The target is a DUF4287 domain-containing protein from Bacteroidota.

Target sequence (residues unprefixed): MDKALKTMIDNMPKNTGKSLAEWKKLLEEKSFAKHSEGVKYLKTEHNVTHGFANTIVTLSKDQDNSSEDLIENQYNGK

Starting antibody Fv (heavy chain H:, light chain L:, each numbered sequentially): VH: EVKLHQSGAELVNPGASVKISCKAPGYIFTDYFLEWVKQRPGHGLEWIGEIDGDDGDTNYNEKFKDKATFTADTSSNTAYMQLSSLTSDDSAVYYCAKSPFDYWGQGTTVTVSS VL: DIELTQSPSSMYASLGERVTITCKASQDIFLLLNWFQQKPGKSPKTLIYHASKLHDGVPSRFSGSGSGQDYSLIISSLEFEDMGIYYCLQDLDEPITFGGGTKLELK

The two are predicted to dock like this:
């Protein structure tokens, strides 16, 4: 697992108020069509900082890809 | 390869306005925020803010909220930043970038004459 | 605002030399640190994301390390094309902030 990804996940409850699993469930219920919509929601409605919001949304959209592949795609324009 | 293309250099008078463009690939424009950054010698790089290219939603650094205005044109995949009431402090190179800063435009130099 | 302090501000190094550039954050940024290179007349080019991950197409002589508040960019063996200015940036919290830059010049 990507070291930054593991660090973000491990620190997510303390820094955002919810675990990744809890955030995934919430975002599934909201059904945002675009990455930016999910990020804006987390930042504005739940006061999640930019970095955590981006990570949460990126990891919540995966049905067929590893967490590392999702992050790589985000940071390489794929 | 991701390419962000910015408009050319501007030489403008104090008190005028200038509008800088940034064209991005369609999937970048719709799926990611576009970021704006100011670079001046001796002042480093400063984040101005971001725009969602699809719906035009904006988020400004408080420092720049009265200086910069972002707009976007989804039909041309082009984002714009207007700088108003120009002073010599606005002379800089301005960049657009794809969130999360993995690809950058080539920069647009704005020179405010004295 | 999260401050990023880069060291050194400039340096000279020889071809083949190992170069290390540091970036210190004012708080823990959870490895959300990017490194990019800027050459005169060129677009900035991202080298490293998530403190240590190489961006596509970046030569393997570049590497990144660190955690918490302390991060480093390493060039294992300096080449002619590596001249330029190197910056760190953090994207944990807004406003997004940048290090002051490190100008790398060949001896």
């Amino acid at each position: 697992m990507d070291k930054a990804l593991k660090t973000m996940i491990d620190n997510m409850p303390k820094n955002t108020g919810k675990s990744l699993a809890e955030w995934k469930k919430l975002l599934e219920e909201k059904s945002f069509a675009k990455h930016s919509e999910g990020v804006k929601y987390l930042k504005t409605e739940h006061n999640v900082t930019h970095g955590f919001a981006n990570t949460i949304v990126t990891l919540s959209k995966d049905q067929d890809n590893s967490s590392e592949d999702l992050i790589e795609n985000q940071y390489n324009g794929k | 390869e991701v390419k962000l293309h910015q408009s050319g250099a501007e030489l403008v008078n104090p008190g005028a306005s200038v509008k800088i463009s940034c064209k991005a690939p369609g999937y970048i424009f719709t799926d990611y925020f576009l970021e704006w950054v100011k670079q001046r010698p001796g002042h480093g790089l400063e984040w101005i803010g971001e725009i969602d290219g699809d719906d035009g939603d904006t988020n400004y650094n408080e420092k720049f909220k009265d200086k910069a205005t972002f707009t976007a044109d989804t039909s041309s995949n082009t984002a714009y930043m207007q700088l108003s009431s120009l002073t010599s402090d606005d002379s800089a190179v301005y960049y657009c970038a794809k969130s999360p800063f993995d690809y950058w435009g080539q920069g647009t130099t704005v020179t405010v004459s004295s | 605002d999260i401050e990023l302090t880069q060291s050194p501000s400039s340096m000279y190094a020889s071809l083949g030399e190992r170069v290390t550039i540091t970036c210190k954050a004012s708080q823990d940024i959870f490895l959300l640190l990017n490194w990019f290179q800027q050459k005169p007349g060129k677009s900035p080019k991202t080298l490293i994301y998530h403190a240590s991950k190489l961006h596509d197409g970046v030569p393997s002589r570049f590497s990144g390390s660190g955690s918490g508040q302390d991060y480093s960019l390493i060039i294992s063996s300096l080449e002619f094309e590596d001249m330029g200015i190197y910056y760190c940036l953090q994207d944990l919290d807004e406003p997004i902030t940048f290090g002051g830059g490190t100008k790398l010049e060949l001896k």

All structures and binding effects here are predicted by a model, and none is an experimental finding.

What happens when the starting design takes P to F at position H:100 and K to M at position L:53? The modelled interface improves, and this becomes the reference, the best design so far. In CDR-H3, proline meets only Y75, whereas the larger phenylalanine also reaches N54 and Q74. In CDR-L2, lysine grazes D2, while methionine lies against M1 and D2. Added nonpolar contact may explain the gain, but this trial cannot divide the credit.

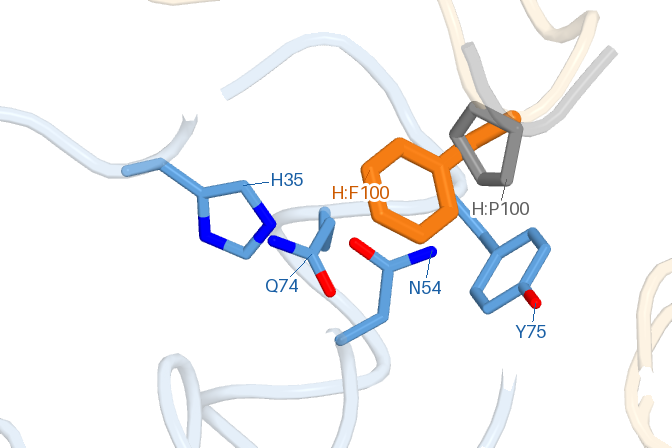
P to F at position H:100 beside H35, N54, Q74 and Y75, with the old side chain gray, the new one orange and target residues blue. Throughout, dashed lines are the polar contacts of just the one model drawn; some don't hold up in repeat predictions, and the text doesn't count them.

What does M to S at position L:53 do? The design ranks about level with the reference, which keeps methionine. The short serine loses M1 and only brushes D2, so contact with the tip of the target chain seems to count for little.

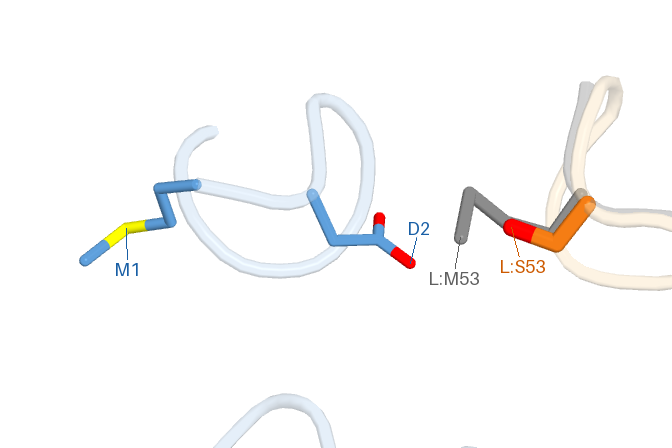
M to S at position L:53, with M1 and D2.

How does L to A at position L:31 fare? By the model, binding is about as likely as before, and leucine stays. This CDR-L1 leucine touches A4 and T7, while alanine keeps only A4. The extra reach appears dispensable.

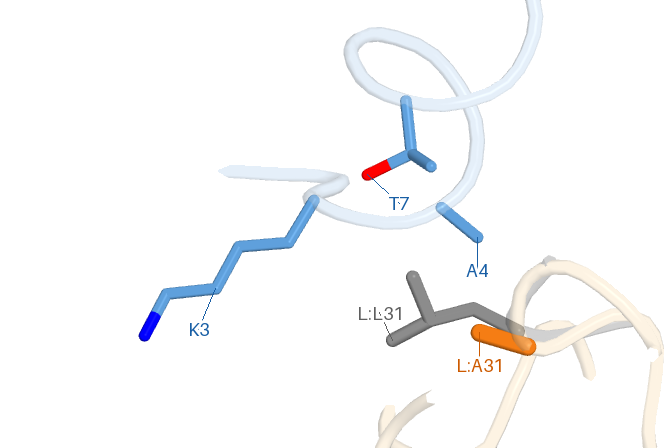
L to A at position L:31, with K3, A4 and T7.

And M to Q at position L:53? The ranking holds steady, and the reference stands. Glutamine is close to methionine in length but polar, and like serine it gives up M1 and skims D2. The tolerance of both hints that H:F100 matters more in the first trial, though it is never tested alone.

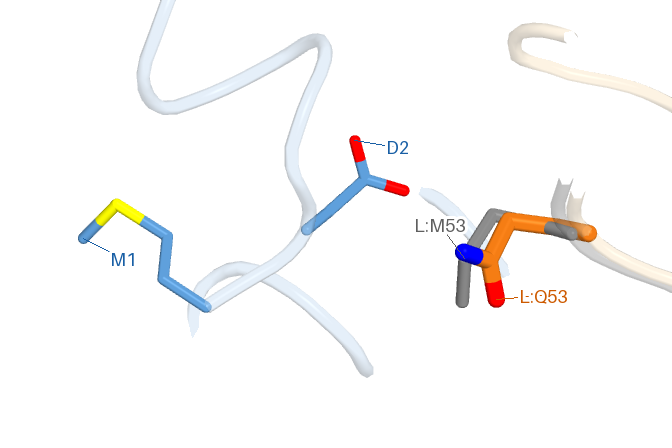
M to Q at position L:53, with M1 and D2.

What comes of L to F at position L:92? The modelled interface is no better or worse, so leucine remains. Both side chains rest against F52 from CDR-L3. The backbone keeps its hydrogen bond to G51 but loses the one to the target's H50, and the ring finds no new partner.

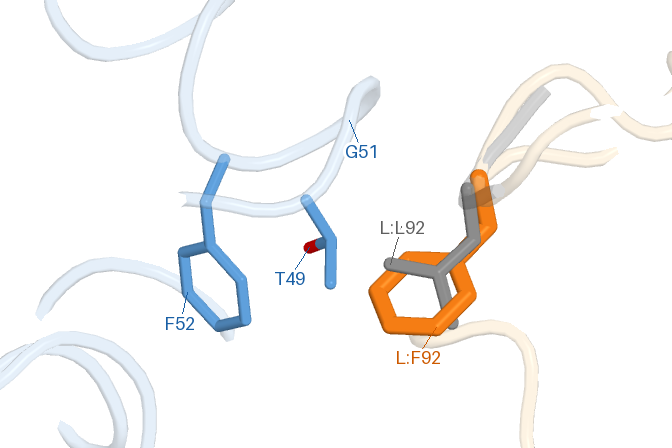
L to F at position L:92, with T49, G51 and F52.

How does the model judge Y to H at position L:49? It ranks much the same and is not kept. This framework tyrosine contacts I71 and Y75, while the smaller histidine holds only Y75. L:M53 picks up I71, which may compensate.

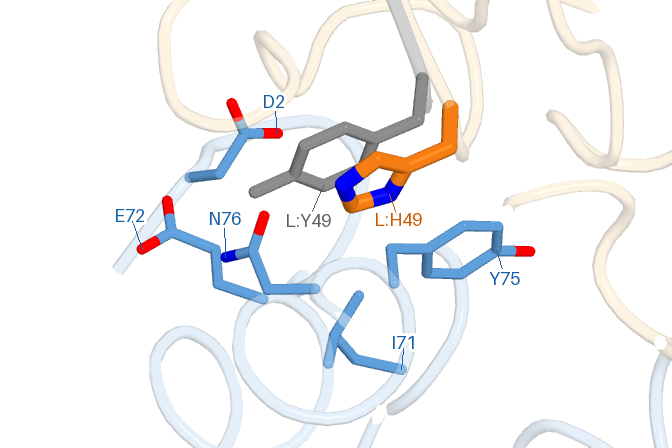
Y to H at position L:49, with D2, I71, E72, Y75 and N76.

What follows from L to F at position L:32? The design is more likely to bind, by the model, and becomes the reference. Leucine in this CDR-L1 position touches M8 and G51, and phenylalanine adds F52. Neighboring L:L31 and L:H50 also come into contact with M8. A broad ring probably suits the nonpolar surface of M8 and F52, where G51, lacking a side chain, leaves room.

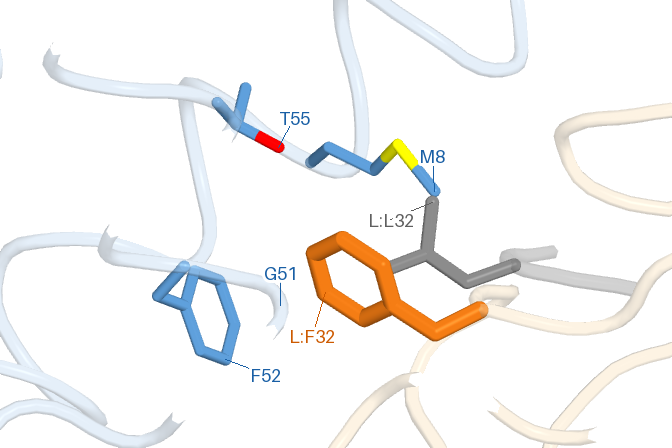
L to F at position L:32, with M8, G51, F52 and T55.

What about Y to L at position H:32 together with E to N at position L:94? The rank hardly moves, and neither mutation is retained. In CDR-H1, leucine keeps H35 but loses tyrosine's contact and hydrogen bond with Q74. In CDR-L3, asparagine still touches the target's H50 but gives up the hydrogen bond to it and the salt bridge to K43. These polar links may be worth little, or new ones from H:D31 to H35 and H:D52 to K34 may offset them.

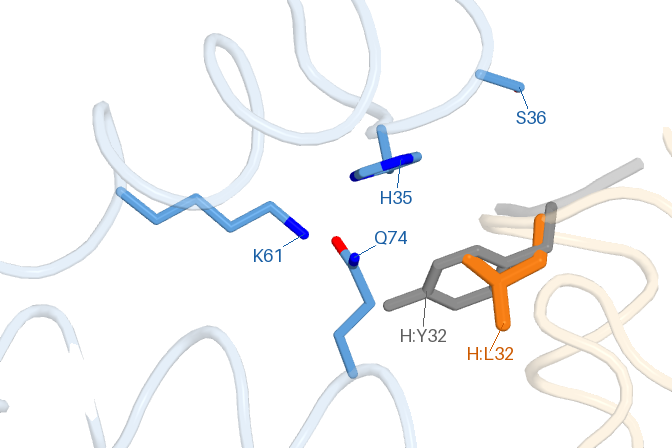
Y to L at position H:32, with H35, S36, K61 and Q74.

Where does F to V at position L:32 lead? The modelled interface deteriorates, so phenylalanine stays. Valine retains M8 but loses G51 and F52, and L:L31 and L:H50 lose M8. Being hydrophobic is apparently not enough here: the side chain must also span the patch.

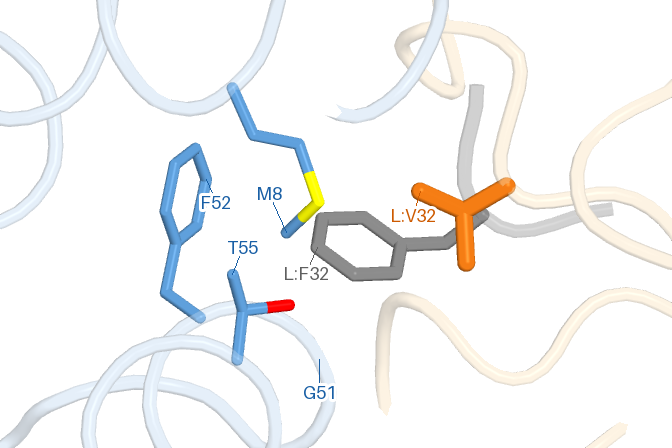
F to V at position L:32, with M8, G51, F52 and T55.

What is the effect of H to I at position L:50? The design ranks higher and takes over as the reference. In CDR-L2, histidine meets M8, I71 and Y75, and isoleucine keeps these while adding A4. This largely hydrophobic site, formed by helices from both ends of the target sequence, plausibly prefers a well-fitting nonpolar side chain to a polar ring.

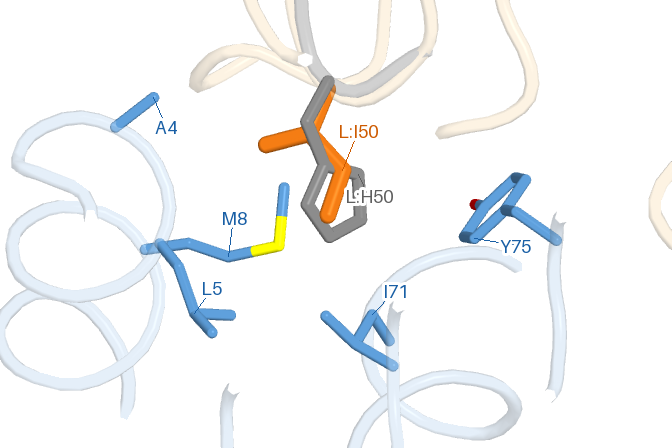
H to I at position L:50, with A4, L5, M8, I71 and Y75.

How do Y to D at position H:103 and F to H at position L:32 fare together? Binding becomes less likely, by the model, and both are dropped. The CDR-H3 tyrosine lies against G77 and hydrogen-bonds to its backbone, whereas aspartate makes no lasting contact. Histidine keeps M8, G51 and F52, and adds hydrogen bonds to the backbone of G51 and F52. The cost could come from losing G77, from burying a polar ring, or from both.

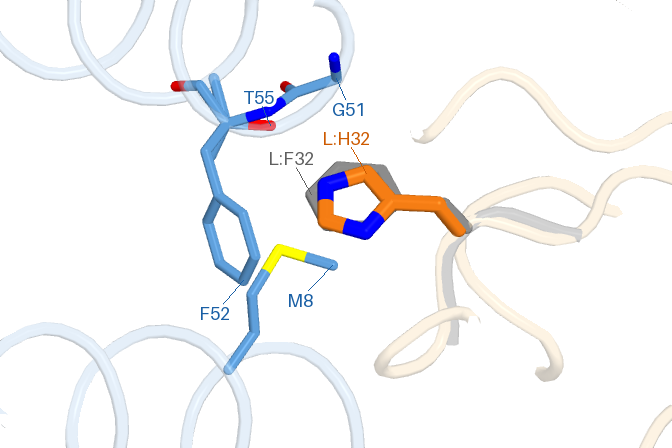
F to H at position L:32, with M8, G51, F52 and T55.

What does I to L at position L:50 bring? The design ranks far lower, and isoleucine is kept. Leucine still meets M8, I71 and Y75 but, like histidine, misses A4. Since leucine and isoleucine are isomers, shape is the likely cause: branching next to the backbone may fit this site better. The lost contact alone hardly explains so large a drop.

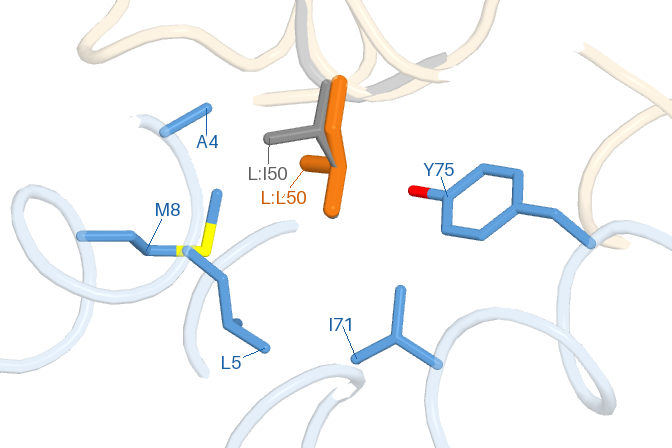
I to L at position L:50, with A4, L5, M8, I71 and Y75.

What if N to Y at position L:34 is paired with D to Q at position L:56? The modelled interface is essentially as good as before, and the reference is unchanged. In CDR-L1, tyrosine turns a glancing touch on Y75 into a fuller contact. In CDR-L2, glutamine preserves the links to N76 but replaces the salt bridge to K78 with a hydrogen bond. The effects may be small, or may cancel.

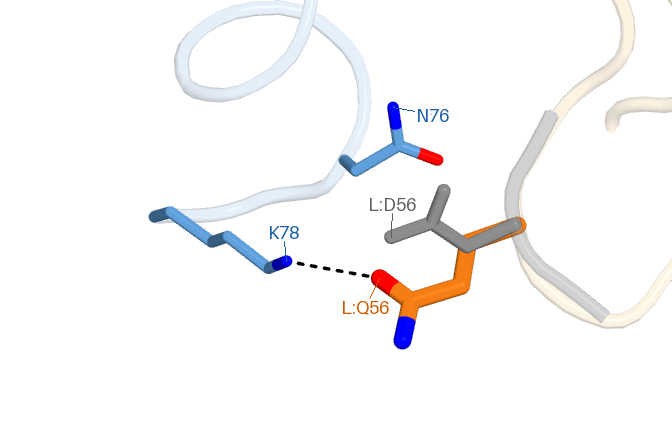
D to Q at position L:56, with N76 and K78.

How does D to Y at position H:31 turn out? It ranks alongside the reference, which keeps aspartate. Either residue in this CDR-H1 position touches K34 and forms backbone hydrogen bonds with H35 and S36. Those bonds do not use the side chain, which probably explains the tolerance.

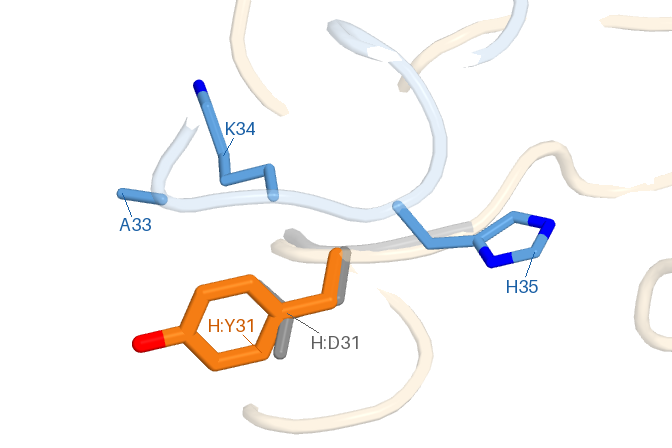
D to Y at position H:31, with A33, K34 and H35.

What results from D to S at position H:54 with I to H at position L:50? The modelled interface deteriorates sharply, and neither is carried forward. In CDR-H2, serine reduces the salt bridge with K34 to a hydrogen bond, and nearby H:D31 loses K34 and H35. Histidine again lacks the A4 contact. It has already ranked below isoleucine in a direct comparison, so it probably explains part of the fall, while serine's share is unknown.

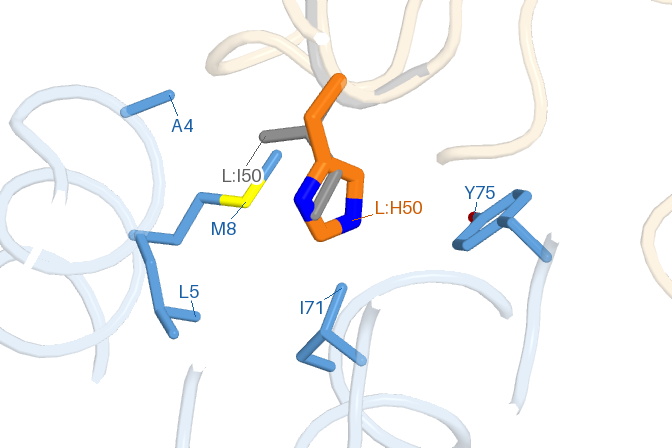
I to H at position L:50, with A4, L5, M8, I71 and Y75.

What happens with K to Y at position H:98? The design is less likely to bind, by the model, so lysine stays. At the base of CDR-H3, lysine only grazes Q74, and tyrosine has no stable target contact. The cause may be indirect: H:Y32 loses its hydrogen bond to Q74 and H:D31 loses K34 and H35, suggesting that the ring disturbs CDR-H1.

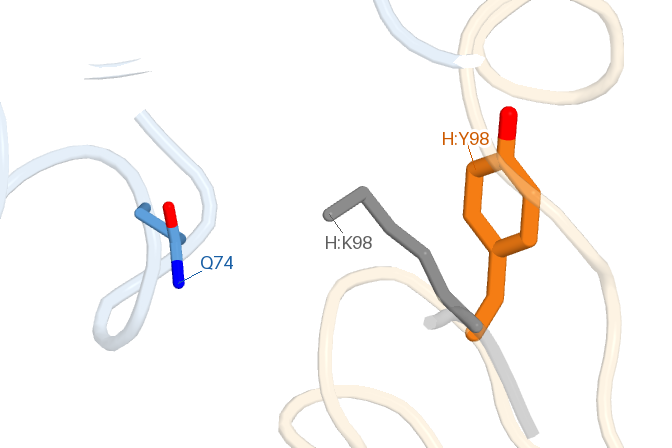
K to Y at position H:98, with Q74.

How does L to K at position L:92 compare? Its rank is about the same, and it is not adopted. Lysine loses F52 and the backbone hydrogen bond to T49, but keeps those to the target's H50 and G51. With phenylalanine also tolerated, this position seems to work mainly through its backbone.

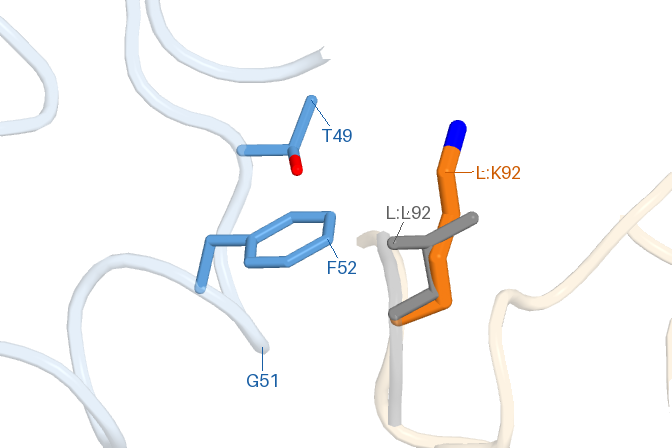
L to K at position L:92, with T49, G51 and F52.

Which design is best overall? It carries H:F100, L:F32, L:I50 and L:M53, ranks far higher than the start, and has a confidently predicted interface.

Final sequence: VH: EVKLHQSGAELVNPGASVKISCKAPGYIFTDYFLEWVKQRPGHGLEWIGEIDGDDGDTNYNEKFKDKATFTADTSSNTAYMQLSSLTSDDSAVYYCAKSFFDYWGQGTTVTVSS VL: DIELTQSPSSMYASLGERVTITCKASQDIFLFLNWFQQKPGKSPKTLIYIASMLHDGVPSRFSGSGSGQDYSLIISSLEFEDMGIYYCLQDLDEPITFGGGTKLELK

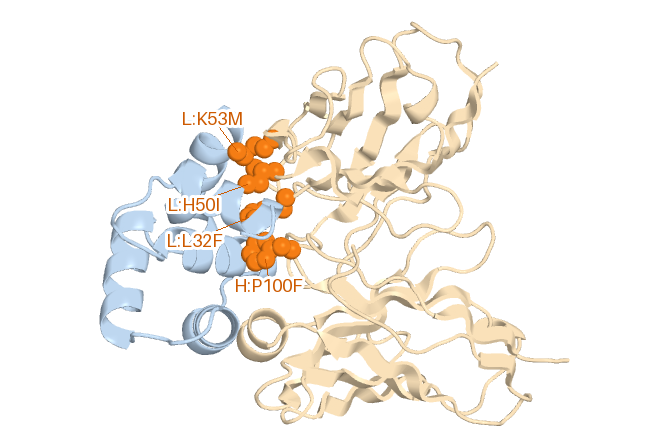
The whole final complex, with the target pale blue, the binder pale orange and side chains that differ from the start as orange spheres.

What does this target want from a binder? The predictions favor close-fitting nonpolar side chains on its hydrophobic surface. The clearest cases are phenylalanine at L:32, spanning M8, G51 and F52, and isoleucine at L:50, among A4, M8, I71 and Y75. Phenylalanine at H:100, against H35, N54, Q74 and Y75, probably helps too.

Around these, the best model has H:D52, H:D55 and H:D57 paired with K40, H:D54 with K34, and H:Y103 against G77, though no trial isolates their worth. Backbone hydrogen bonds from H:31 and L:92 leave freedom in side chain, and L:31, L:49 and L:53 accept the replacements tried.

The predictions argue against a short side chain such as valine at L:32, leucine or histidine at L:50, and tyrosine at H:98, as well as H:D103 combined with L:H32. In the hydrophobic patch, they favor the right shape as much as the right chemistry.